This site on a CobW C-terminal domain-containing protein from Rotaria poses a mixed chemical problem. Hydrophobic and aromatic side chains lie among acids and amides, spread over helix, loop and strand, so a binder has to cover the greasy parts without stranding polar groups away from water.

Target sequence: MDIKYITLNSITIELVGEFDFDELDQLIIQILWNEQNTTQEIVRMKGVLCLRNEATYRILQAVGQMYEFISTNENHYDNLRNCFVVIGSNLNQDILIEQFRKCIK

Starting nanobody (VHH): QVKLEESGGGLVQAGGSLRLSCAASERLFDDSVMAWFRQAPGAEREFVAVIKLSTGSTYYADSVKGRFTISRDNAKVTVYLQMNNLKREDTAVYFCAVLNRPPGGVKEDYYEYWGQGTQVTVSS

Here is the predicted structure of the unmutated complex.
Amino acid sequence: MDIKYITLNSITIELVGEFDFDELDQLIIQILWNEQNTTQEIVRMKGVLCLRNEATYRILQAVGQMYEFISTNENHYDNLRNCFVVIGSNLNQDILIEQFRKCIK
Amino acid sequence: QVKLEESGGGLVQAGGSLRLSCAASERLFDDSVMAWFRQAPGAEREFVAVIKLSTGSTYYADSVKGRFTISRDNAKVTVYLQMNNLKREDTAVYFCAVLNRPPGGVKEDYYEYWGQGTQVTVSS
Repeated sequence: MDIKYITLNSITIELVGEFDFDELDQLIIQILWNEQNTTQEIVRMKGVLCLRNEATYRILQAVGQMYEFISTNENHYDNLRNCFVVIGSNLNQDILIEQFRKCIK
Repeated sequence: QVKLEESGGGLVQAGGSLRLSCAASERLFDDSVMAWFRQAPGAEREFVAVIKLSTGSTYYADSVKGRFTISRDNAKVTVYLQMNNLKREDTAVYFCAVLNRPPGGVKEDYYEYWGQGTQVTVSS
């Protein structure tokens, strides 16, 4: 096995707005748990998110197929900036950004 | 300790339907996931379906997508697997599993507690 073909890239996603939680959660499941997608593999995600109807930030953490949204005590004061990093192989930045943007309401 | 009790297995003709149930012995955290796996004779156990109890979000193996539906009844701490249009390759022992904390997944190694399994046999 040629380990050098496993090259990890990172994408920083910055979006303004509030995520719909149910749509976001379904998207995360689709991109992390889809074993039929042999071209893109996400290894980690980590970042800060704003969800609709929540005054405080949430932290998204993912390692492999496991992920969680962690509550914080940090009020965003309507500074609705979302910033998170996706690390993996064969990442398509434009597609990923557009998928996440569709979850913003 | 969470105990899981599966029921609803049996013998069914190809093209038929069965509904499996899995009841947990105690309340689970809202962010828990419950899943179905199956093991055919001579094969490794494979993922079938999973549901997040907090949101109802689901994910299915490609081999069952469109034919199987996982659902939940949080008040009864029970999940169901509705299996339609059954095929001979669906013959297996079906296991219920739970991960009683937020991170989910489709790999069996993530799951903490398992039921004993219920046999589903699809005849031609």

Residues are numbered sequentially along each chain, not by an antibody scheme, and all mutations are in the nanobody. Every structure and outcome here was computed from a model of the interface, and none was measured.

At the start, the nanobody's CDR2 Lys52 formed a salt bridge with target Asp25 and a hydrogen bond to target Tyr67. Its Val50, Tyr59 and Val106 lay against target Trp33, while CDR3 reached target Gln65 and Met66. Each variant was compared with the parent sequence, the best design up to that point.

## Variant 1

K107Y+Y111E was predicted to bind far worse. In CDR3, Lys107 had rested against target Gln65, while Tyr111 had no stable contact. The variant could not be placed reliably on the target, so neither mutation could be singled out.

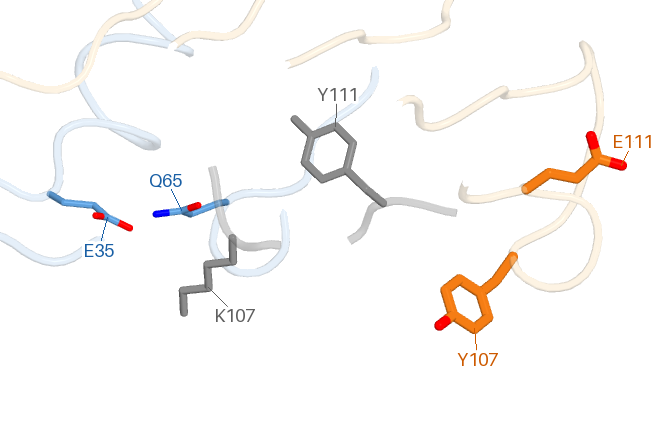
K107Y+Y111E overlaid on the parent's pose near target Glu35 and Gln65, with old side chains gray, new ones orange and target residues blue. Throughout, dashed lines are the polar contacts of just the one model drawn; the discussion ignores those that don't recur across predictions.

## Variant 2

With T55S+K107Y+Y110R, predicted affinity decreased. CDR2 Thr55 had touched target Phe21 and hydrogen-bonded to target Asp25, and CDR3 Tyr110 had covered target Gln65 and Met66. Trading that ring for a charged side chain may have cost packing, but the model gave no dependable pose.

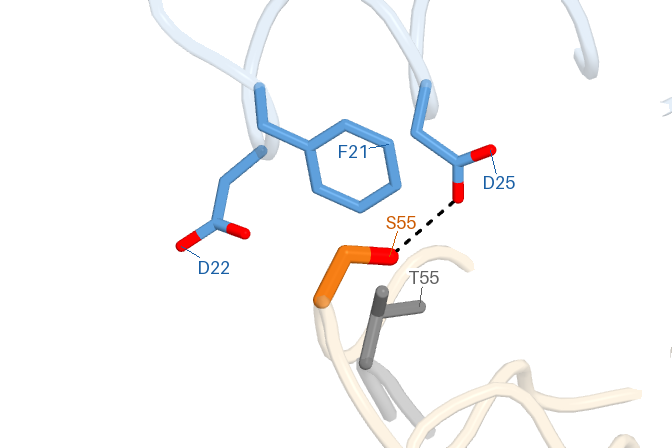
T55S beside target Phe21, Asp22 and Asp25.

## Variant 3

S57T+G104W+Y110Q was predicted to bind better and became the parent sequence. Gly104 in CDR3 had only grazed the target, whereas Trp104 packed against target Trp33 and Tyr67 and formed a backbone-to-backbone hydrogen bond with the latter. Neighboring Pro103 gained contact with target Glu68.

Gln110 kept the contact with target Met66 but not Gln65. Thr57 lacked serine's hydrogen bond to target Asp25, and Thr55 and Thr58 also lost hydrogen bonds. The new aromatic packing and strand pairing plausibly outweighed these losses, though no mutation was tested alone.

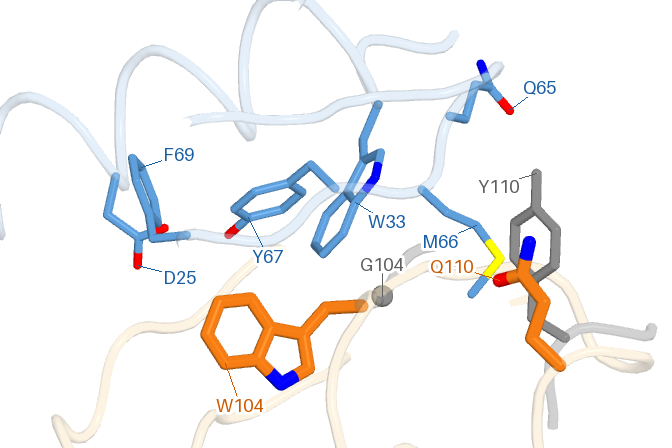
G104W+Y110Q among target Asp25, Trp33, Gln65, Met66, Tyr67 and Phe69.

## Variant 4

P102T sharply diminished predicted binding and left the pose uncertain. Pro102 had only brushed target Tyr67 and Glu68, so lost contacts explained little. Proline restricts the backbone, and here it may have held CDR3 in shape.

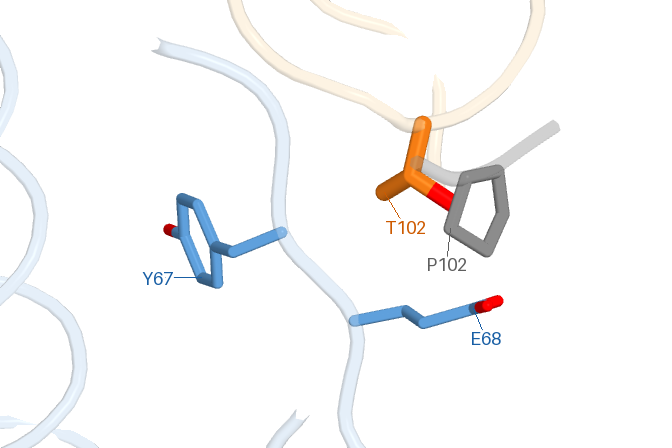
P102T next to target Tyr67 and Glu68.

## Variant 5

P103E+G105R ranked much lower, with no reliable pose. Pro103 had lain along target Met66, Tyr67 and Glu68, and Gly105 had skimmed target Trp33, Gln65 and Met66. Glutamate could have been repelled by target Glu68, and arginine may not have fitted where glycine sat.

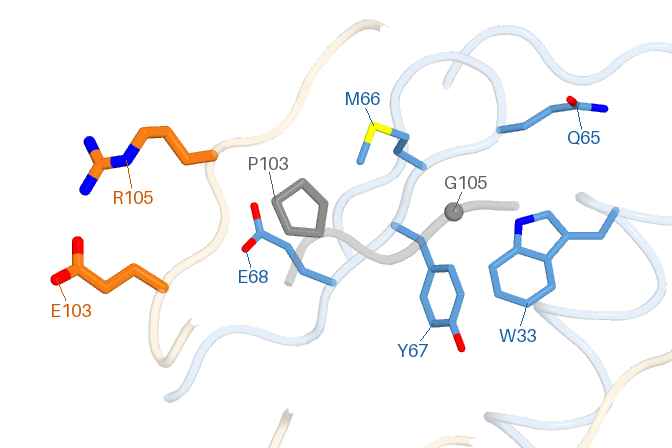
P103E+G105R on the parent's pose, with target Trp33 and Gln65 through Glu68.

## Variant 6

For P102K+W104Y+V106Y, computed binding went down steeply. The mutations removed a proline and changed two CDR3 side chains that had packed on target Trp33. No trustworthy pose emerged, but given variant 4, losing Pro102 might have been enough.

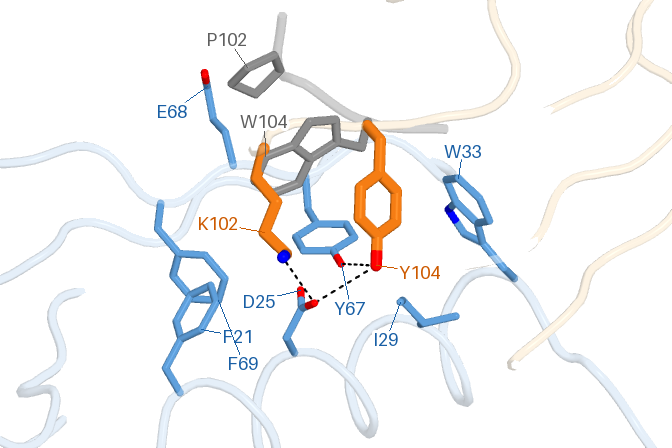
W104Y+P102K near target Ile29, Trp33, Tyr67 and Glu68.

## Variant 7

W104G+V106T was predicted to bind worse. It removed the indole that had lain against target Trp33 and Tyr67, and swapped one of valine's methyls for a hydroxyl. Reduced hydrophobic cover was a likely cause, although the new pose was too uncertain to confirm it.

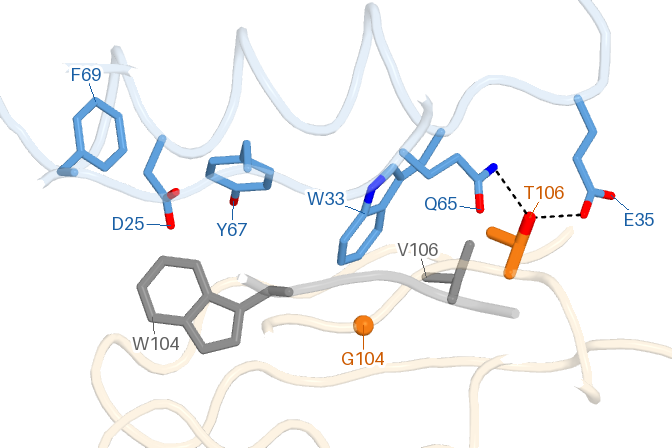
W104G+V106T around target Trp33, Glu35, Gln65 and Tyr67.

## Variant 8

V106Y+K107Y ranked lower. Tyr106 retained valine's contact with target Trp33 and added packing and a backbone hydrogen bond to target Gln65. Tyr107 lay against target Gln65 and Met66, where lysine had made only glancing contact with Gln65.

Although CDR2 gained some packing, Trp104 came away from target Trp33 and Tyr59 from target Ile29. The added bulk may have displaced more valuable contacts than it created.

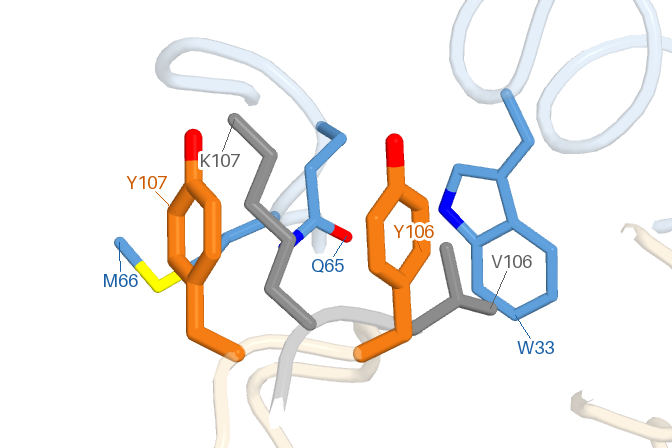
V106Y+K107Y beside target Trp33, Gln65 and Met66.

## Variant 9

G105Y alone caused a large decrease in predicted affinity, and the binder could not be positioned with confidence. Gly105 had sat just within reach of target Trp33, Gln65 and Met66. Probably there was no room for a ring, or the loop needed a backbone conformation that favors glycine.

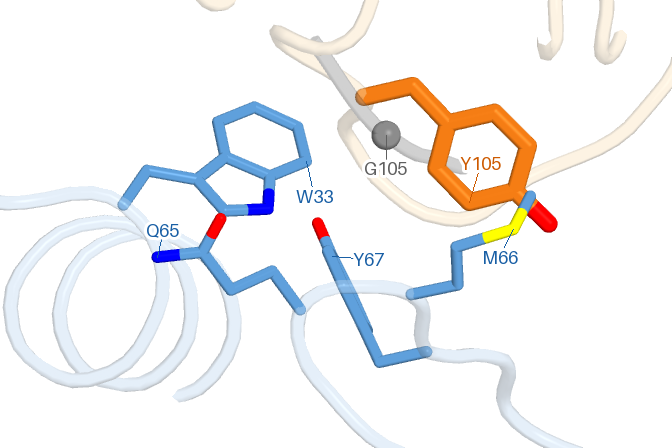
G105Y on the parent's pose, with target Trp33, Gln65, Met66 and Tyr67.

## Variant 10

W104G+K107P+Q110Y was predicted to bind much worse and gave no dependable pose. The reversions removed the tryptophan packing on target Trp33 and Tyr67 and restored a ring beside target Met66. Proline at 107 may also have distorted CDR3 near target Gln65.

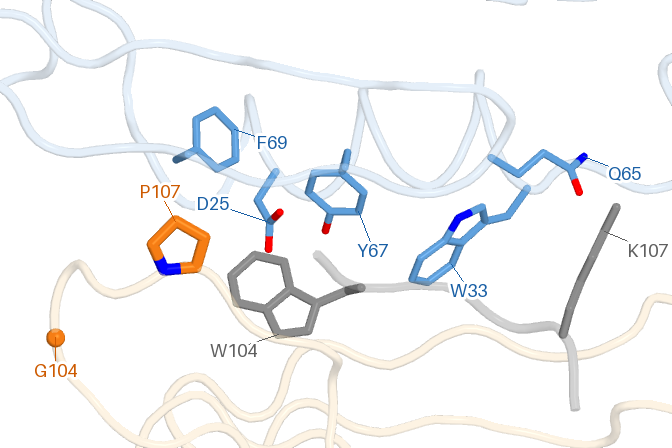
W104G+K107P on the parent's pose near target Trp33, Gln65 and Tyr67.

## Variant 11

Computed binding went far down with P103N+K107E, and the pose became unreliable. Asparagine replaced the rigid ring that had followed target Met66 through Glu68. Glutamate reversed a charge near target Gln65, which may have been unwelcome at a site bearing several acids.

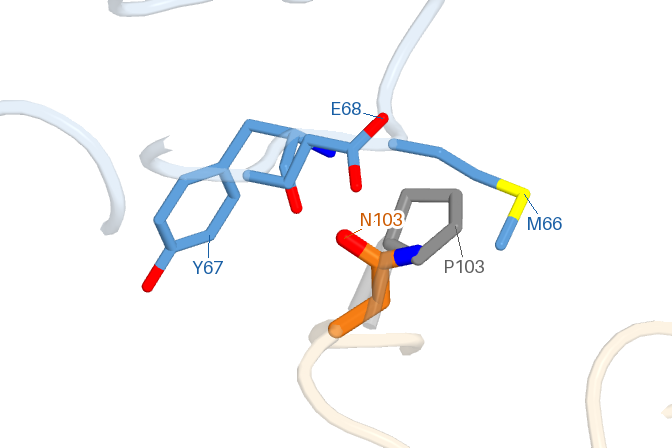
P103N on the parent's pose beside target Met66, Tyr67 and Glu68.

## Variant 12

Y59G+W104Y diminished predicted binding. CDR2 Tyr59 had packed against target Ile29 and Trp33 and hydrogen-bonded to the backbone of target Trp33 and Asn34, and glycine kept none of this. Tyr104 reproduced tryptophan's packing and its backbone bond to target Tyr67. Losing Tyr59 therefore seemed the likelier cause, though the smaller ring at 104 may have contributed.

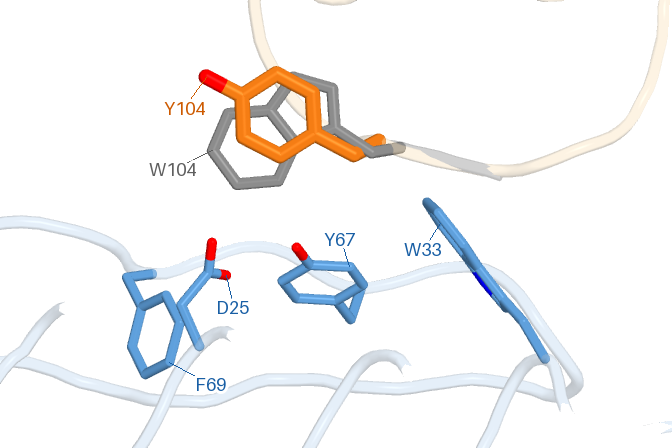
W104Y among target Asp25, Trp33, Tyr67 and Phe69.

## Variant 13

With T57Q+K107Y, predicted affinity increased, and both mutations were carried into the new parent sequence. Thr57 had scarcely reached the target helix, whereas the longer Gln57 hydrogen-bonded to the backbone of target Gln26 and packed on target Ile29. Tyr107 replaced lysine's faint contact with packing on target Gln65 and Met66, and hydrogen-bonded to both the side chain and backbone of Gln65.

The pose shifted, bringing Val50 onto target Trp33, Lys52 onto target Ile29 and Thr55 onto target Gln26. Tyr59 lost target Ile29 and its hydrogen bonds to the target backbone. K107Y had also appeared in three lower-ranked variants, so its value may have depended on the accompanying mutations.

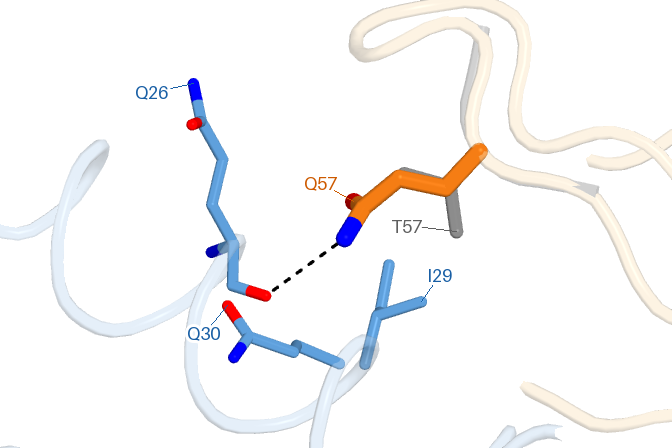
T57Q near target Gln26, Ile29 and Gln30, with the old binder overlaid on the new pose.

## Variant 14

V50I+P103L+G105K ranked far lower and had no credible pose. Val50 had packed on target Trp33, and Pro103 on target Met66 and Glu68. All three side chains grew, and the earlier G105Y result made lysine at 105 a reasonable suspect.

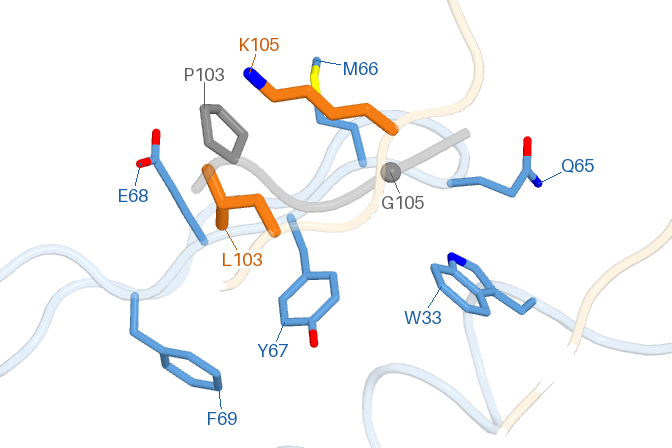
P103L+G105K on the parent's pose, with target Trp33 and Gln65 through Phe69.

## Variant 15

V33F+Q110R was predicted to bind far worse. The nanobody's Val33, in CDR1, had made no consistent target contact, while Gln110 had touched target Met66. Without a reliable pose, the effects of the new ring and the new charge could not be separated.

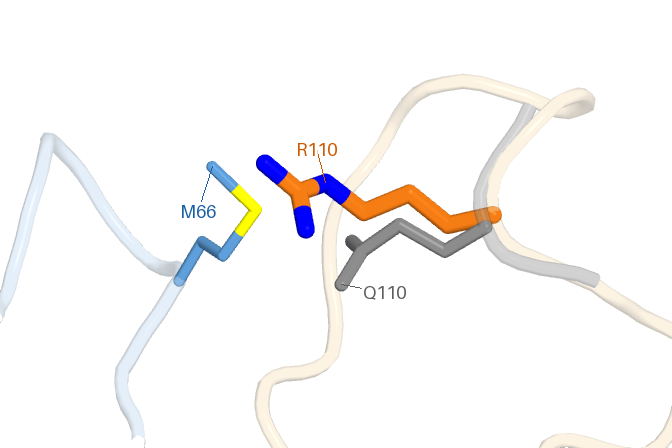
Q110R on the parent's pose beside target Met66.

## Variant 16

V33F by itself also greatly diminished predicted binding and left the pose unresolved, so it could have accounted for the previous result. Valine had no steady contact to lose. Phenylalanine may instead have crowded the nanobody's own loops or nearby target Trp33.

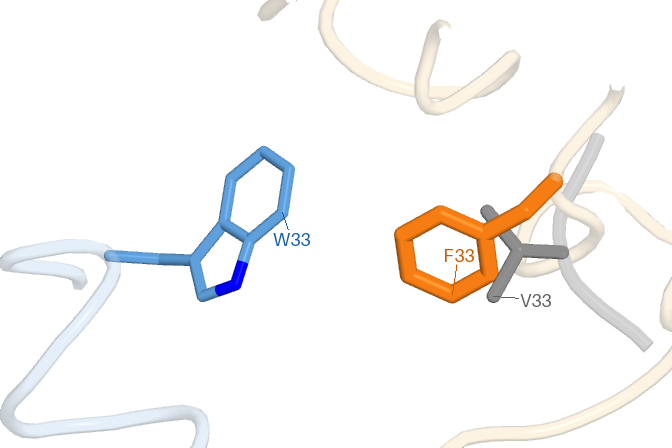
Nanobody mutation V33F near target Trp33.

## Variant 17

Predicted affinity decreased sharply with T55L+Y59E+G105N, which gave no secure pose. Thr55 had touched target Gln26, and Tyr59 had covered target Trp33 and Gln65. Replacing that ring with an acid near target Glu35 was plausibly costly, as was another loss of Gly105.

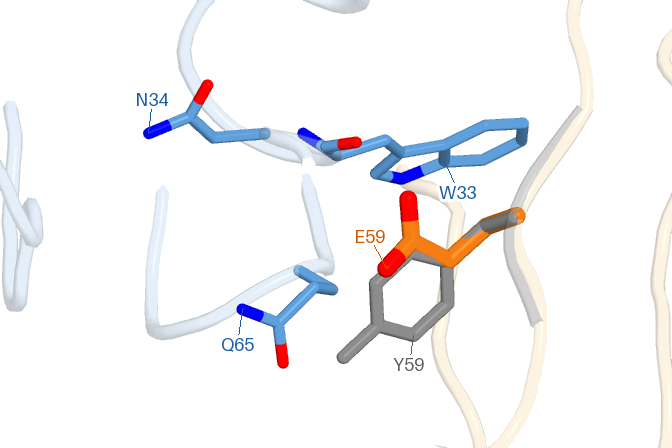
Y59E on the parent's pose near target Trp33, Asn34 and Gln65.

## Variant 18

T55S was predicted to bind better and was kept. Serine packed on target Gln26 just as threonine had, so the contacts did not explain the gain from removing a methyl group. The same mutation had been part of lower-ranked variant 2, with other partners and a different parent sequence.

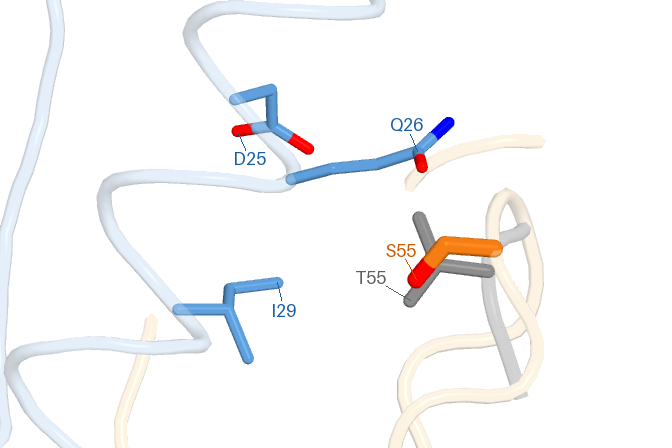
T55S beside target Asp25, Gln26 and Ile29.

## The resulting design

Variant 18 was the best overall. It differed from the start by T55S+S57Q+G104W+K107Y+Y110Q, had a confidently modelled interface and was predicted to bind far better.

Final sequence: QVKLEESGGGLVQAGGSLRLSCAASERLFDDSVMAWFRQAPGAEREFVAVIKLSSGQTYYADSVKGRFTISRDNAKVTVYLQMNNLKREDTAVYFCAVLNRPPWGVYEDQYEYWGQGTQVTVSS

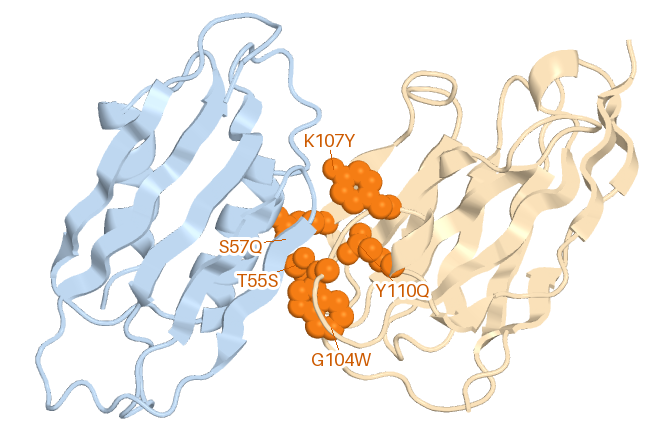
The final complex, with the target pale blue, the binder pale orange and side chains changed from the start as orange spheres.

## What this target wants

The predictions favored hydrophobic cover around target Trp33, supplied by nanobody Val33, Val50, Tyr59, Val106 and Lys52. Along the target helix, they favored positive Lys52 opposite target Asp25, small Ser55 against target Gln26, and Gln57 reaching both the Gln26 backbone and Ile29 of the target.

Along the target strand, they favored an aromatic at 104, with tryptophan packing on target Tyr67 and pairing with its backbone. Tyr107 combined packing and hydrogen bonding at target Gln65, with Gln110 beside target Met66. These CDR3 residues arrived in combinations, so their individual contributions remained uncertain.

The clearest things to avoid were replacing Pro102 or putting a ring at 105 or 33, each of which alone sharply lowered predicted binding. Every variant that replaced Pro103, Gly105, Val106 or Tyr59, or added an acid, also ranked lower, though mostly alongside other mutations. The models favored keeping the prolines and Gly105 of CDR3 intact, even where they hardly touched the target.